Side-chain replacements in a minibinder for DOPA 4,5-dioxygenase

The target is a DOPA 4,5-dioxygenase from the yeast family Dipodascaceae. Its site consists of a helix and the neighboring strands, with nonpolar side chains bordered by charged ones. All structures and outcomes here are computed, not measured, so any effect on binding is a prediction untested by experiment.

Target sequence: MKDNKPGPNFNANFISYDIHTYYNQNYEGSRQEAKALYDKLVEDFSDEIAKGELNVYDLVDEPAGIHPIGMWEIDFKSPELFSRLVPWYQWNHGNLSVLVHPFSSKGARADHTNHALWIGDRVNLIKDKL

Starting binder, 86 residues: NKLEEKKAEKSARAIRYIIIKVYLGLNKKGKISEKEREKFLKELDKALELAKKYKLKKLEEKVKEAIEAVKKNEKLSLNSFGKIPR

Backbone model:
Amino acid sequence: MKDNKPGPNFNANFISYDIHTYYNQNYEGSRQEAKALYDKLVEDFSDEIAKGELNVYDLVDEPAGIHPIGMWEIDFKSPELFSRLVPWYQWNHGNLSVLVHPFSSKGARADHTNHALWIGDRVNLIKDKL
Amino acid sequence: NKLEEKKAEKSARAIRYIIIKVYLGLNKKGKISEKEREKFLKELDKALELAKKYKLKKLEEKVKEAIEAVKKNEKLSLNSFGKIPR
């Protein structure tokens, strides 16, 4: 092994992670899908929510801040939760777009652009407000 | 002291579990039965006692909200137990 270093690990320099789930608040089918995914997450991660390891926030049925459409979000600090949540969203996101981004010292613009992971289609965030 | 902090943390976890169970019962599948309502109210009364005992003010407020939601058969918000997103 040339440089004797292991590959990437989850002891990264990020403080926490946010995951946003986007939906079109003007279409009842999209709103219903977002609510169903929210409730599935609450059920599947109820232990982590109760322990305070995973924070889950209500659906916001209107544009707000950088978010151009409806969304709901979670946050957490655990690399272990990252390793479980990302695959969970990959298999369960259905038609909804999902943004995974860190909260890092590099700032919100970098975190929502260069550091962002998208599951499904990308949503064009209102970056002027970053 | 550390023992009292551990008891408060255990109580907070127990209270959150009760609130989550009530949330899923009220919000996921429509109406709950009268038997389920009685069970939820008994559990929420115990959660309220614990929240008061350990001075968990934000959880106490959420428990009171949950009790009213169960009595009125209304939707309950989790809203990160009173935390505000970034």

The binder's first helix lies against the target helix, with binder I20, Y23 and L24 covering a stretch from target Y38 to A50. The binder's C-terminal loop runs along target N55 to D58 and ends at target F103. Each step makes replacements in the running best, which at first is the starting binder.

Step 1 pairs L78→F with K83→R in the loop and scores far below the running best. Binder L78 rests on target V42, while the larger F78 also reaches Y38, I49 and V56. Binder R83 trades the lysine's hydrogen bond to target N55 for contact with Y57. The broader packing does not explain the drop, and either replacement could be responsible.

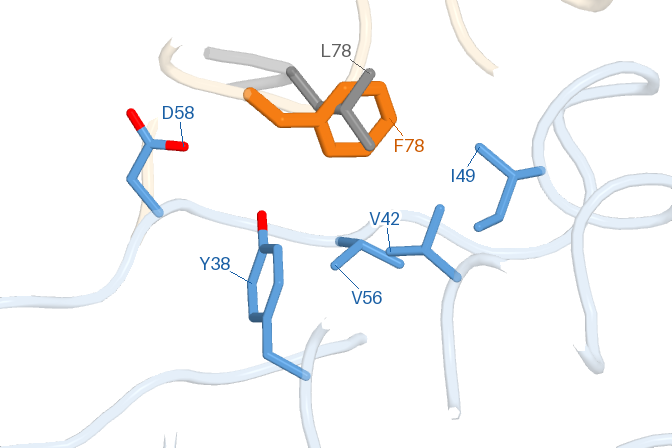
L78→F beside target Y38, V42, I49 and V56, with the old side chain gray, the new one orange and target residues blue. Throughout, dashed lines are the polar contacts of just the one model drawn; the description keeps to bonds found in a majority of the models.

Step 2, R16→A, also scores far below the running best. From the first helix, the arginine donates a hydrogen bond to the backbone of target A50. Alanine still touches A50 but cannot make that bond, and binder S80 loses its backbone pairing with target V56. The arginine probably helps hold the binder in register.

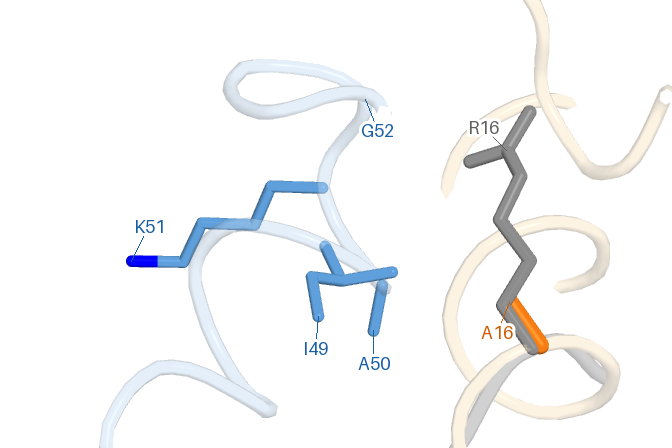
R16→A near target I49, A50, K51 and G52.

In step 3, R13→W and L24→A together score far below the running best. Both sit in the first helix, where R13 meets target K51 and L24 covers target V42 and E43. The variant cannot be placed reliably on the target. Lost leucine packing and added tryptophan bulk are both plausible causes.

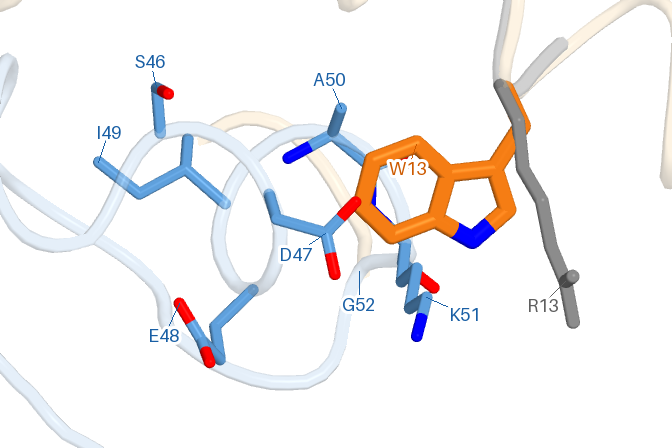
R13→W laid onto the earlier pose, with target S46 through G52.

Step 4 makes the loop replacement F81→V, which scores far below the running best. Either side chain only grazes target I49, so direct contacts explain little. Nearby, binder N79 and S80 lose backbone hydrogen bonds to target D58 and V56, suggesting that the phenyl ring supports the loop's shape.

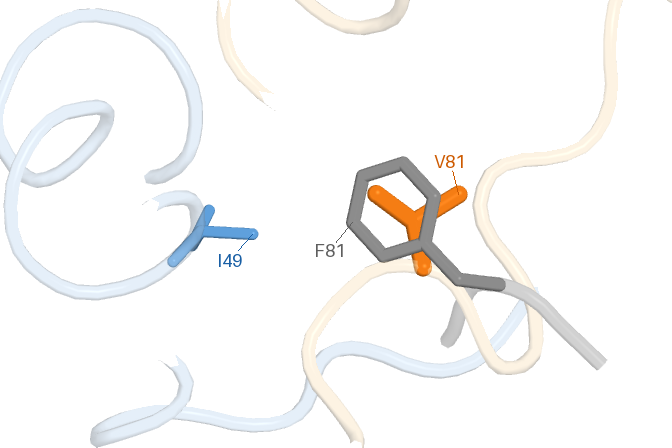
F81→V next to target I49.

With S80→Y, step 5 scores below the running best. This loop serine hydrogen-bonds to target N55, pairs backbone to backbone with V56 and lies against Y57. Tyrosine keeps no stable contact with the target. Backbone pairing requires a close approach, which a bulky ring may prevent.

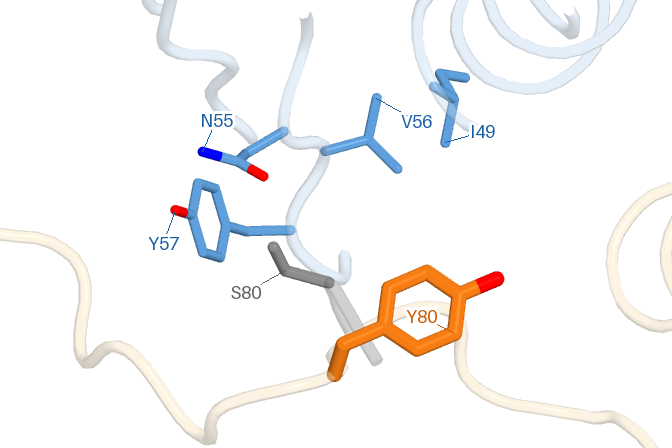
S80→Y with target I49, N55, V56 and Y57.

Step 6 combines L78→F with R86→A and scores far below the running best. Binder F78 again extends beyond target V42 to Y38 and V56, while the terminal alanine gives up the arginine's contact with target F103. Both variants carrying F78 fare badly, which casts suspicion on the ring, although neither tests it alone.

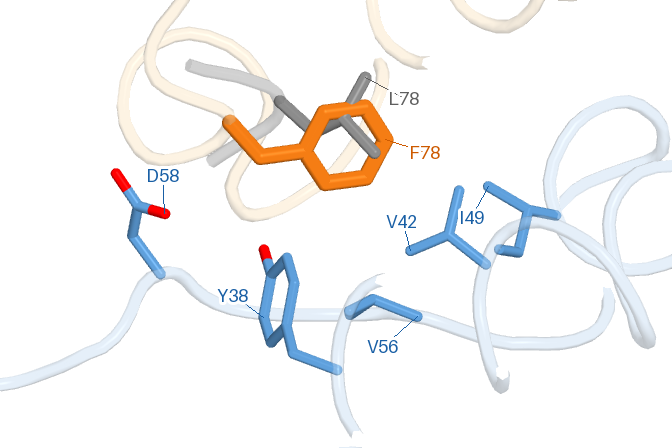
L78→F among target Y38, V42, I49, V56 and D58.

I20→K, in step 7, scores far below the running best. The isoleucine sits midway along the binder's helical contact face, against target S46, I49 and A50. With lysine there, no dependable binding arrangement emerges. The likely cost is burying a charge on a largely nonpolar patch.

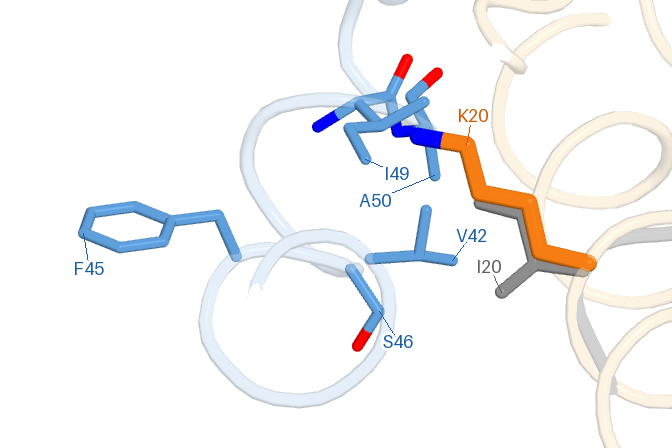
I20→K laid onto the earlier pose, with target V42, S46, I49 and A50.

Step 8 removes a hydroxyl from the first helix through Y23→F and scores below the running best. The ring still lies on target Y38 and V42, but its hydrogen bond and packing with D39 disappear. As the other contacts are unchanged, the hydroxyl's bond to that acidic residue appears to matter.

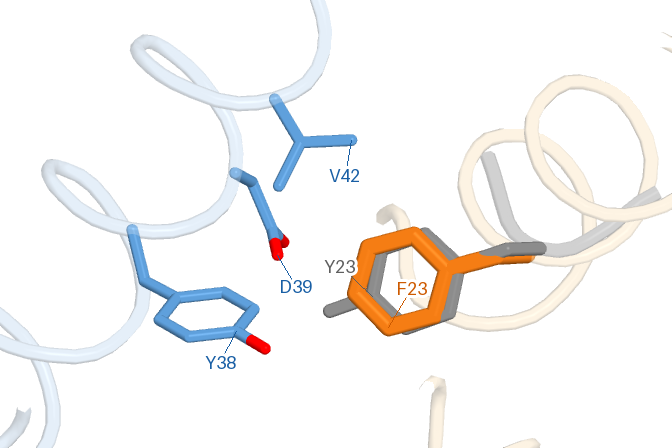
Y23→F against target Y38, D39 and V42.

The replacement in step 9 is S80→W, and it scores far below the running best. Tryptophan holds none of the serine's contacts with target N55, V56 and Y57. Farther away, the salt bridge from binder K28 to target E43 is lost too. As with tyrosine, there seems to be too little room beside the strand.

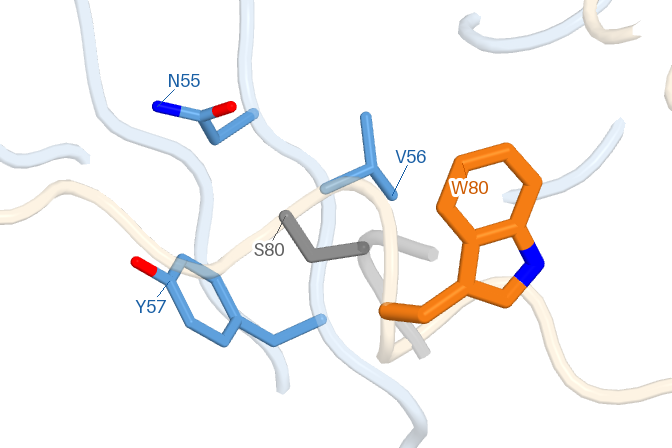
S80→W beside target N55, V56 and Y57.

Step 10 brings K83→E and I84→P into the loop and scores above the running best. The lysine's hydrogen bond to target N55 goes, and both new residues merely brush target Y57, as I84 did. Binder N79 gains a hydrogen bond to the backbone of target D58, while binder P85 leaves target E73. Proline restricts backbone motion and may steady the loop, but its effect cannot be separated from the charge reversal. Both replacements are carried forward.

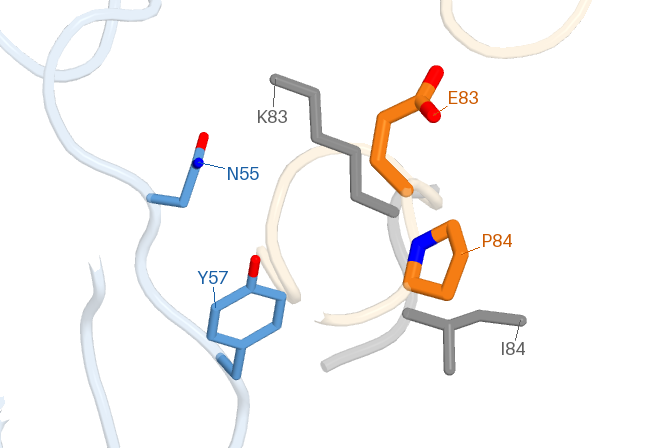
K83→E and I84→P near target N55 and Y57.

Step 11, R13→I, scores above the new running best. Where arginine touches only target K51, isoleucine rests on both A50 and K51. A compact nonpolar group plausibly suits the alanine methyl and the lysine's hydrocarbon stem, and it also removes a positive charge near that lysine. I13 joins the running best.

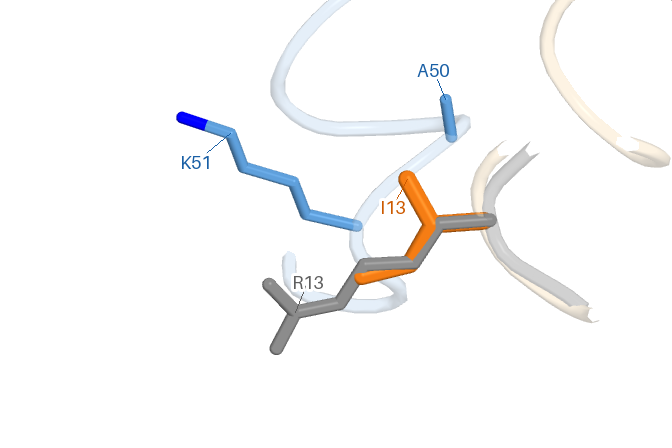
R13→I with target A50 and K51.

In step 12, the pair S77→E and P85→L scores below the running best. Binder S77 hydrogen-bonds to target D58, whereas glutamate puts a negative charge beside that aspartate. Binder L85 only skims target Y57, on which the proline rests. Repulsion and looser packing may each contribute.

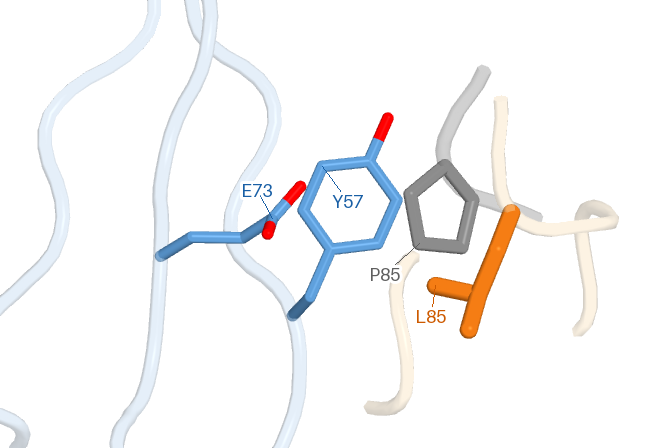
P85→L near target Y57 and E73.

Step 13 introduces L78→E and P84→E and scores far below the running best. Beforehand, binder L78 contacts target V42 and binder P84 lightly touches target Y57. Afterward, the binder's placement is too uncertain to assign contacts. A carboxylate facing valine is a likely penalty, though losing the proline could also matter.

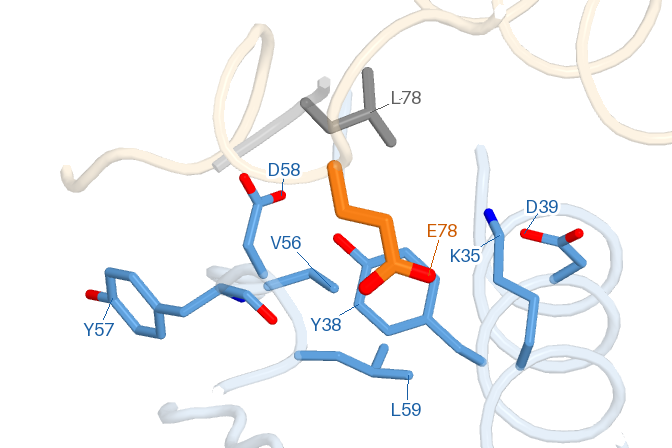
L78→E laid onto the earlier pose, with target Y38, D39, V56 and D58.

I20→A and S77→K make up step 14, which scores far below the running best. The model finds no trustworthy position for the binder. Alanine is probably too small to cover target S46, I49 and A50 as isoleucine does. Lysine might in principle pair with target D58, the serine's partner, but its separate effect is unknown.

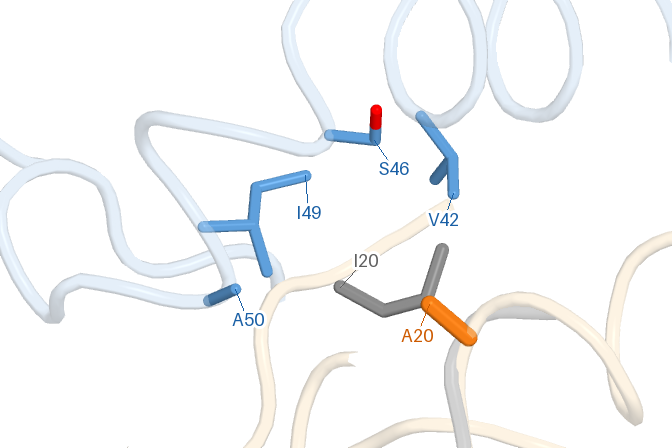
I20→A laid onto the earlier pose, with target V42, S46, I49 and A50.

Step 15 makes L78→N alone and scores far below the running best. The asparagine contacts target D58 in place of V42, and binder F81 now touches that valine. Binder S77, N79 and S80 all lose hydrogen bonds to the target. This suggests that leucine is a hydrophobic anchor of a size that positions the surrounding loop.

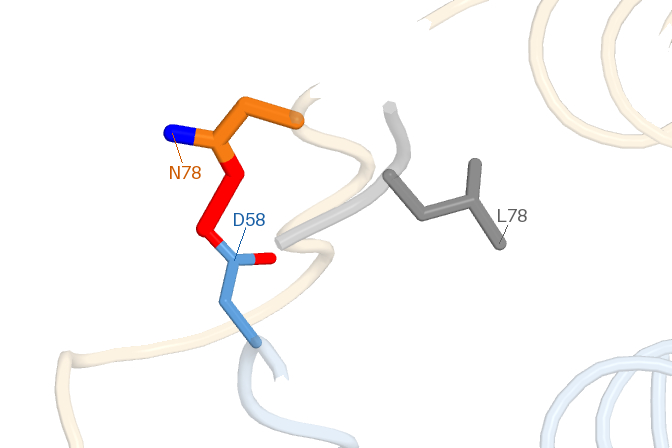
L78→N near target D58, with the old binder laid onto the new pose.

With R16→W and S80→W, step 16 scores far below the running best. The binder adopts a different pose, in which W16 lies on target I15 and F103 instead of the arginine's partner, A50. Binder W80 again has no lasting contact. S80→W is already damaging alone in the starting binder, so the share due to W16 is unclear.

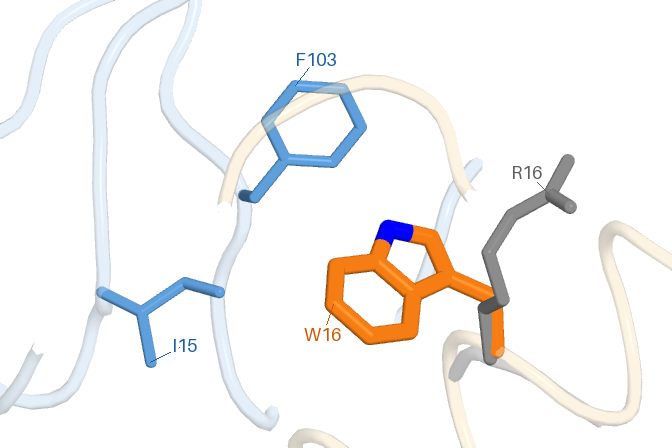
R16→W with target I15 and F103, the old binder laid onto the new pose.

Step 17 trims the first helix with Y17→F and I20→V and scores below the running best. Binder F17 stays on target A50 but loses the tyrosine's hydrogen bond and packing with D47. Binder V20 retains target S46 and no longer reaches I49 or A50. Either loss could account for the result.

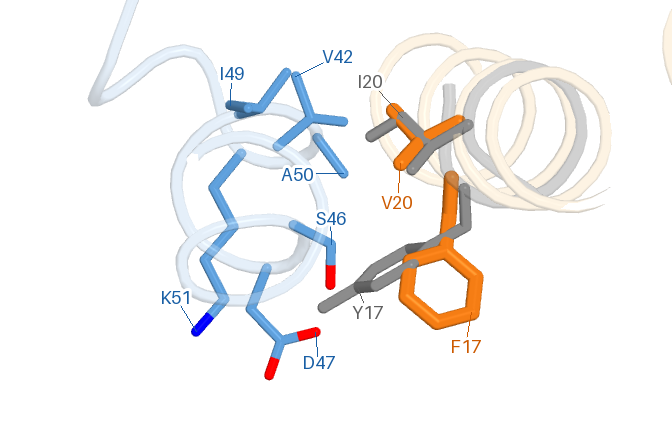
I20→V and Y17→F facing target S46, D47, I49 and A50.

In step 18, Y23→R with F81→Y scores far below the running best. Before the change, binder Y23 hydrogen-bonds to target K35 and D39 and covers Y38 and V42. Arginine keeps Y38 and forms a salt bridge with D39, but leaves V42. Binder Y81 loses the phenylalanine's contact with target I49, and binder N79 and S80 lose backbone bonds. The new ion pair apparently cannot offset these combined losses.

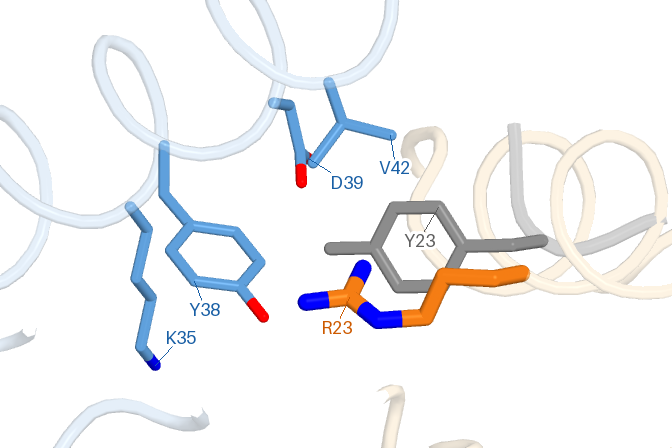
Y23→R beside target K35, Y38, D39 and V42.

Step 19 joins Y23→F to R86→F and scores far below the running best. Binder F23 keeps target Y38 and V42 without the hydroxyl's bonds. In the running best, binder R86 hydrogen-bonds to target S16, forms salt bridges with D18 and D75, and lies on F103, while phenylalanine maintains none of these. The drop is larger than for Y23→F alone in step 8, which points to a role for the arginine, although the parent designs differ.

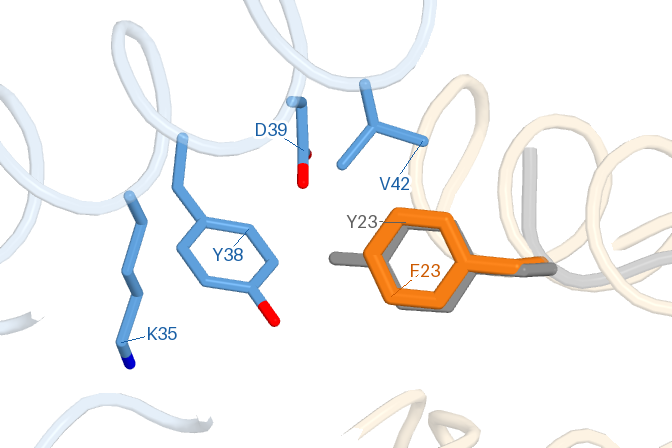
Y23→F with target K35, Y38, D39 and V42.

The best design overall comes from step 11 and carries R13→I, K83→E and I84→P. It scores above the starting binder, and its interface is predicted with confidence.

Final sequence: NKLEEKKAEKSAIAIRYIIIKVYLGLNKKGKISEKEREKFLKELDKALELAKKYKLKKLEEKVKEAIEAVKKNEKLSLNSFGEPPR

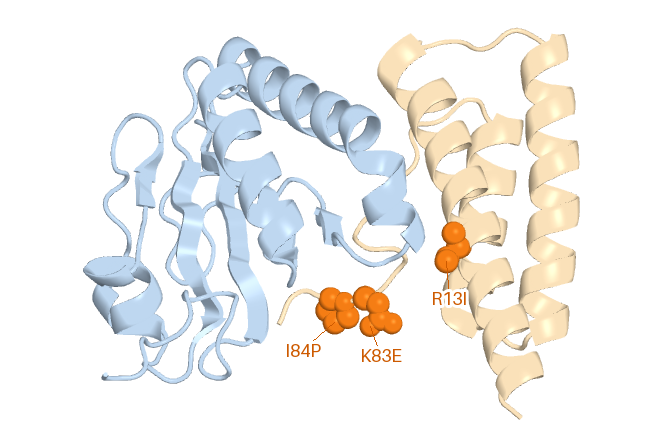
The final complex, with the target pale blue, the binder pale orange and side chains that differ from the start as orange spheres.

Against the target helix, the predictions favor a nonpolar center edged with hydrogen bonds. That means isoleucine at binder position 20 for target I49 and A50, isoleucine at 13 for target A50 and K51, arginine at 16 for the backbone of target A50, and tyrosine at 23 for target Y38, D39 and V42. Binder Y17 and L24 also seem worth keeping, though each is changed only alongside another residue.

In the binder loop, the predictions favor leucine at 78 against target V42, a small serine at 80 beside the target strand, phenylalanine at 81, and E83 together with P84. Paired replacements give more tentative support to binder S77, P85 and R86, the last facing target D18 and D75. The predictions disfavor charge at binder position 20, polar side chains at 78, large rings at 80, and removal of the hydrogen-bonding groups at 16 and 23.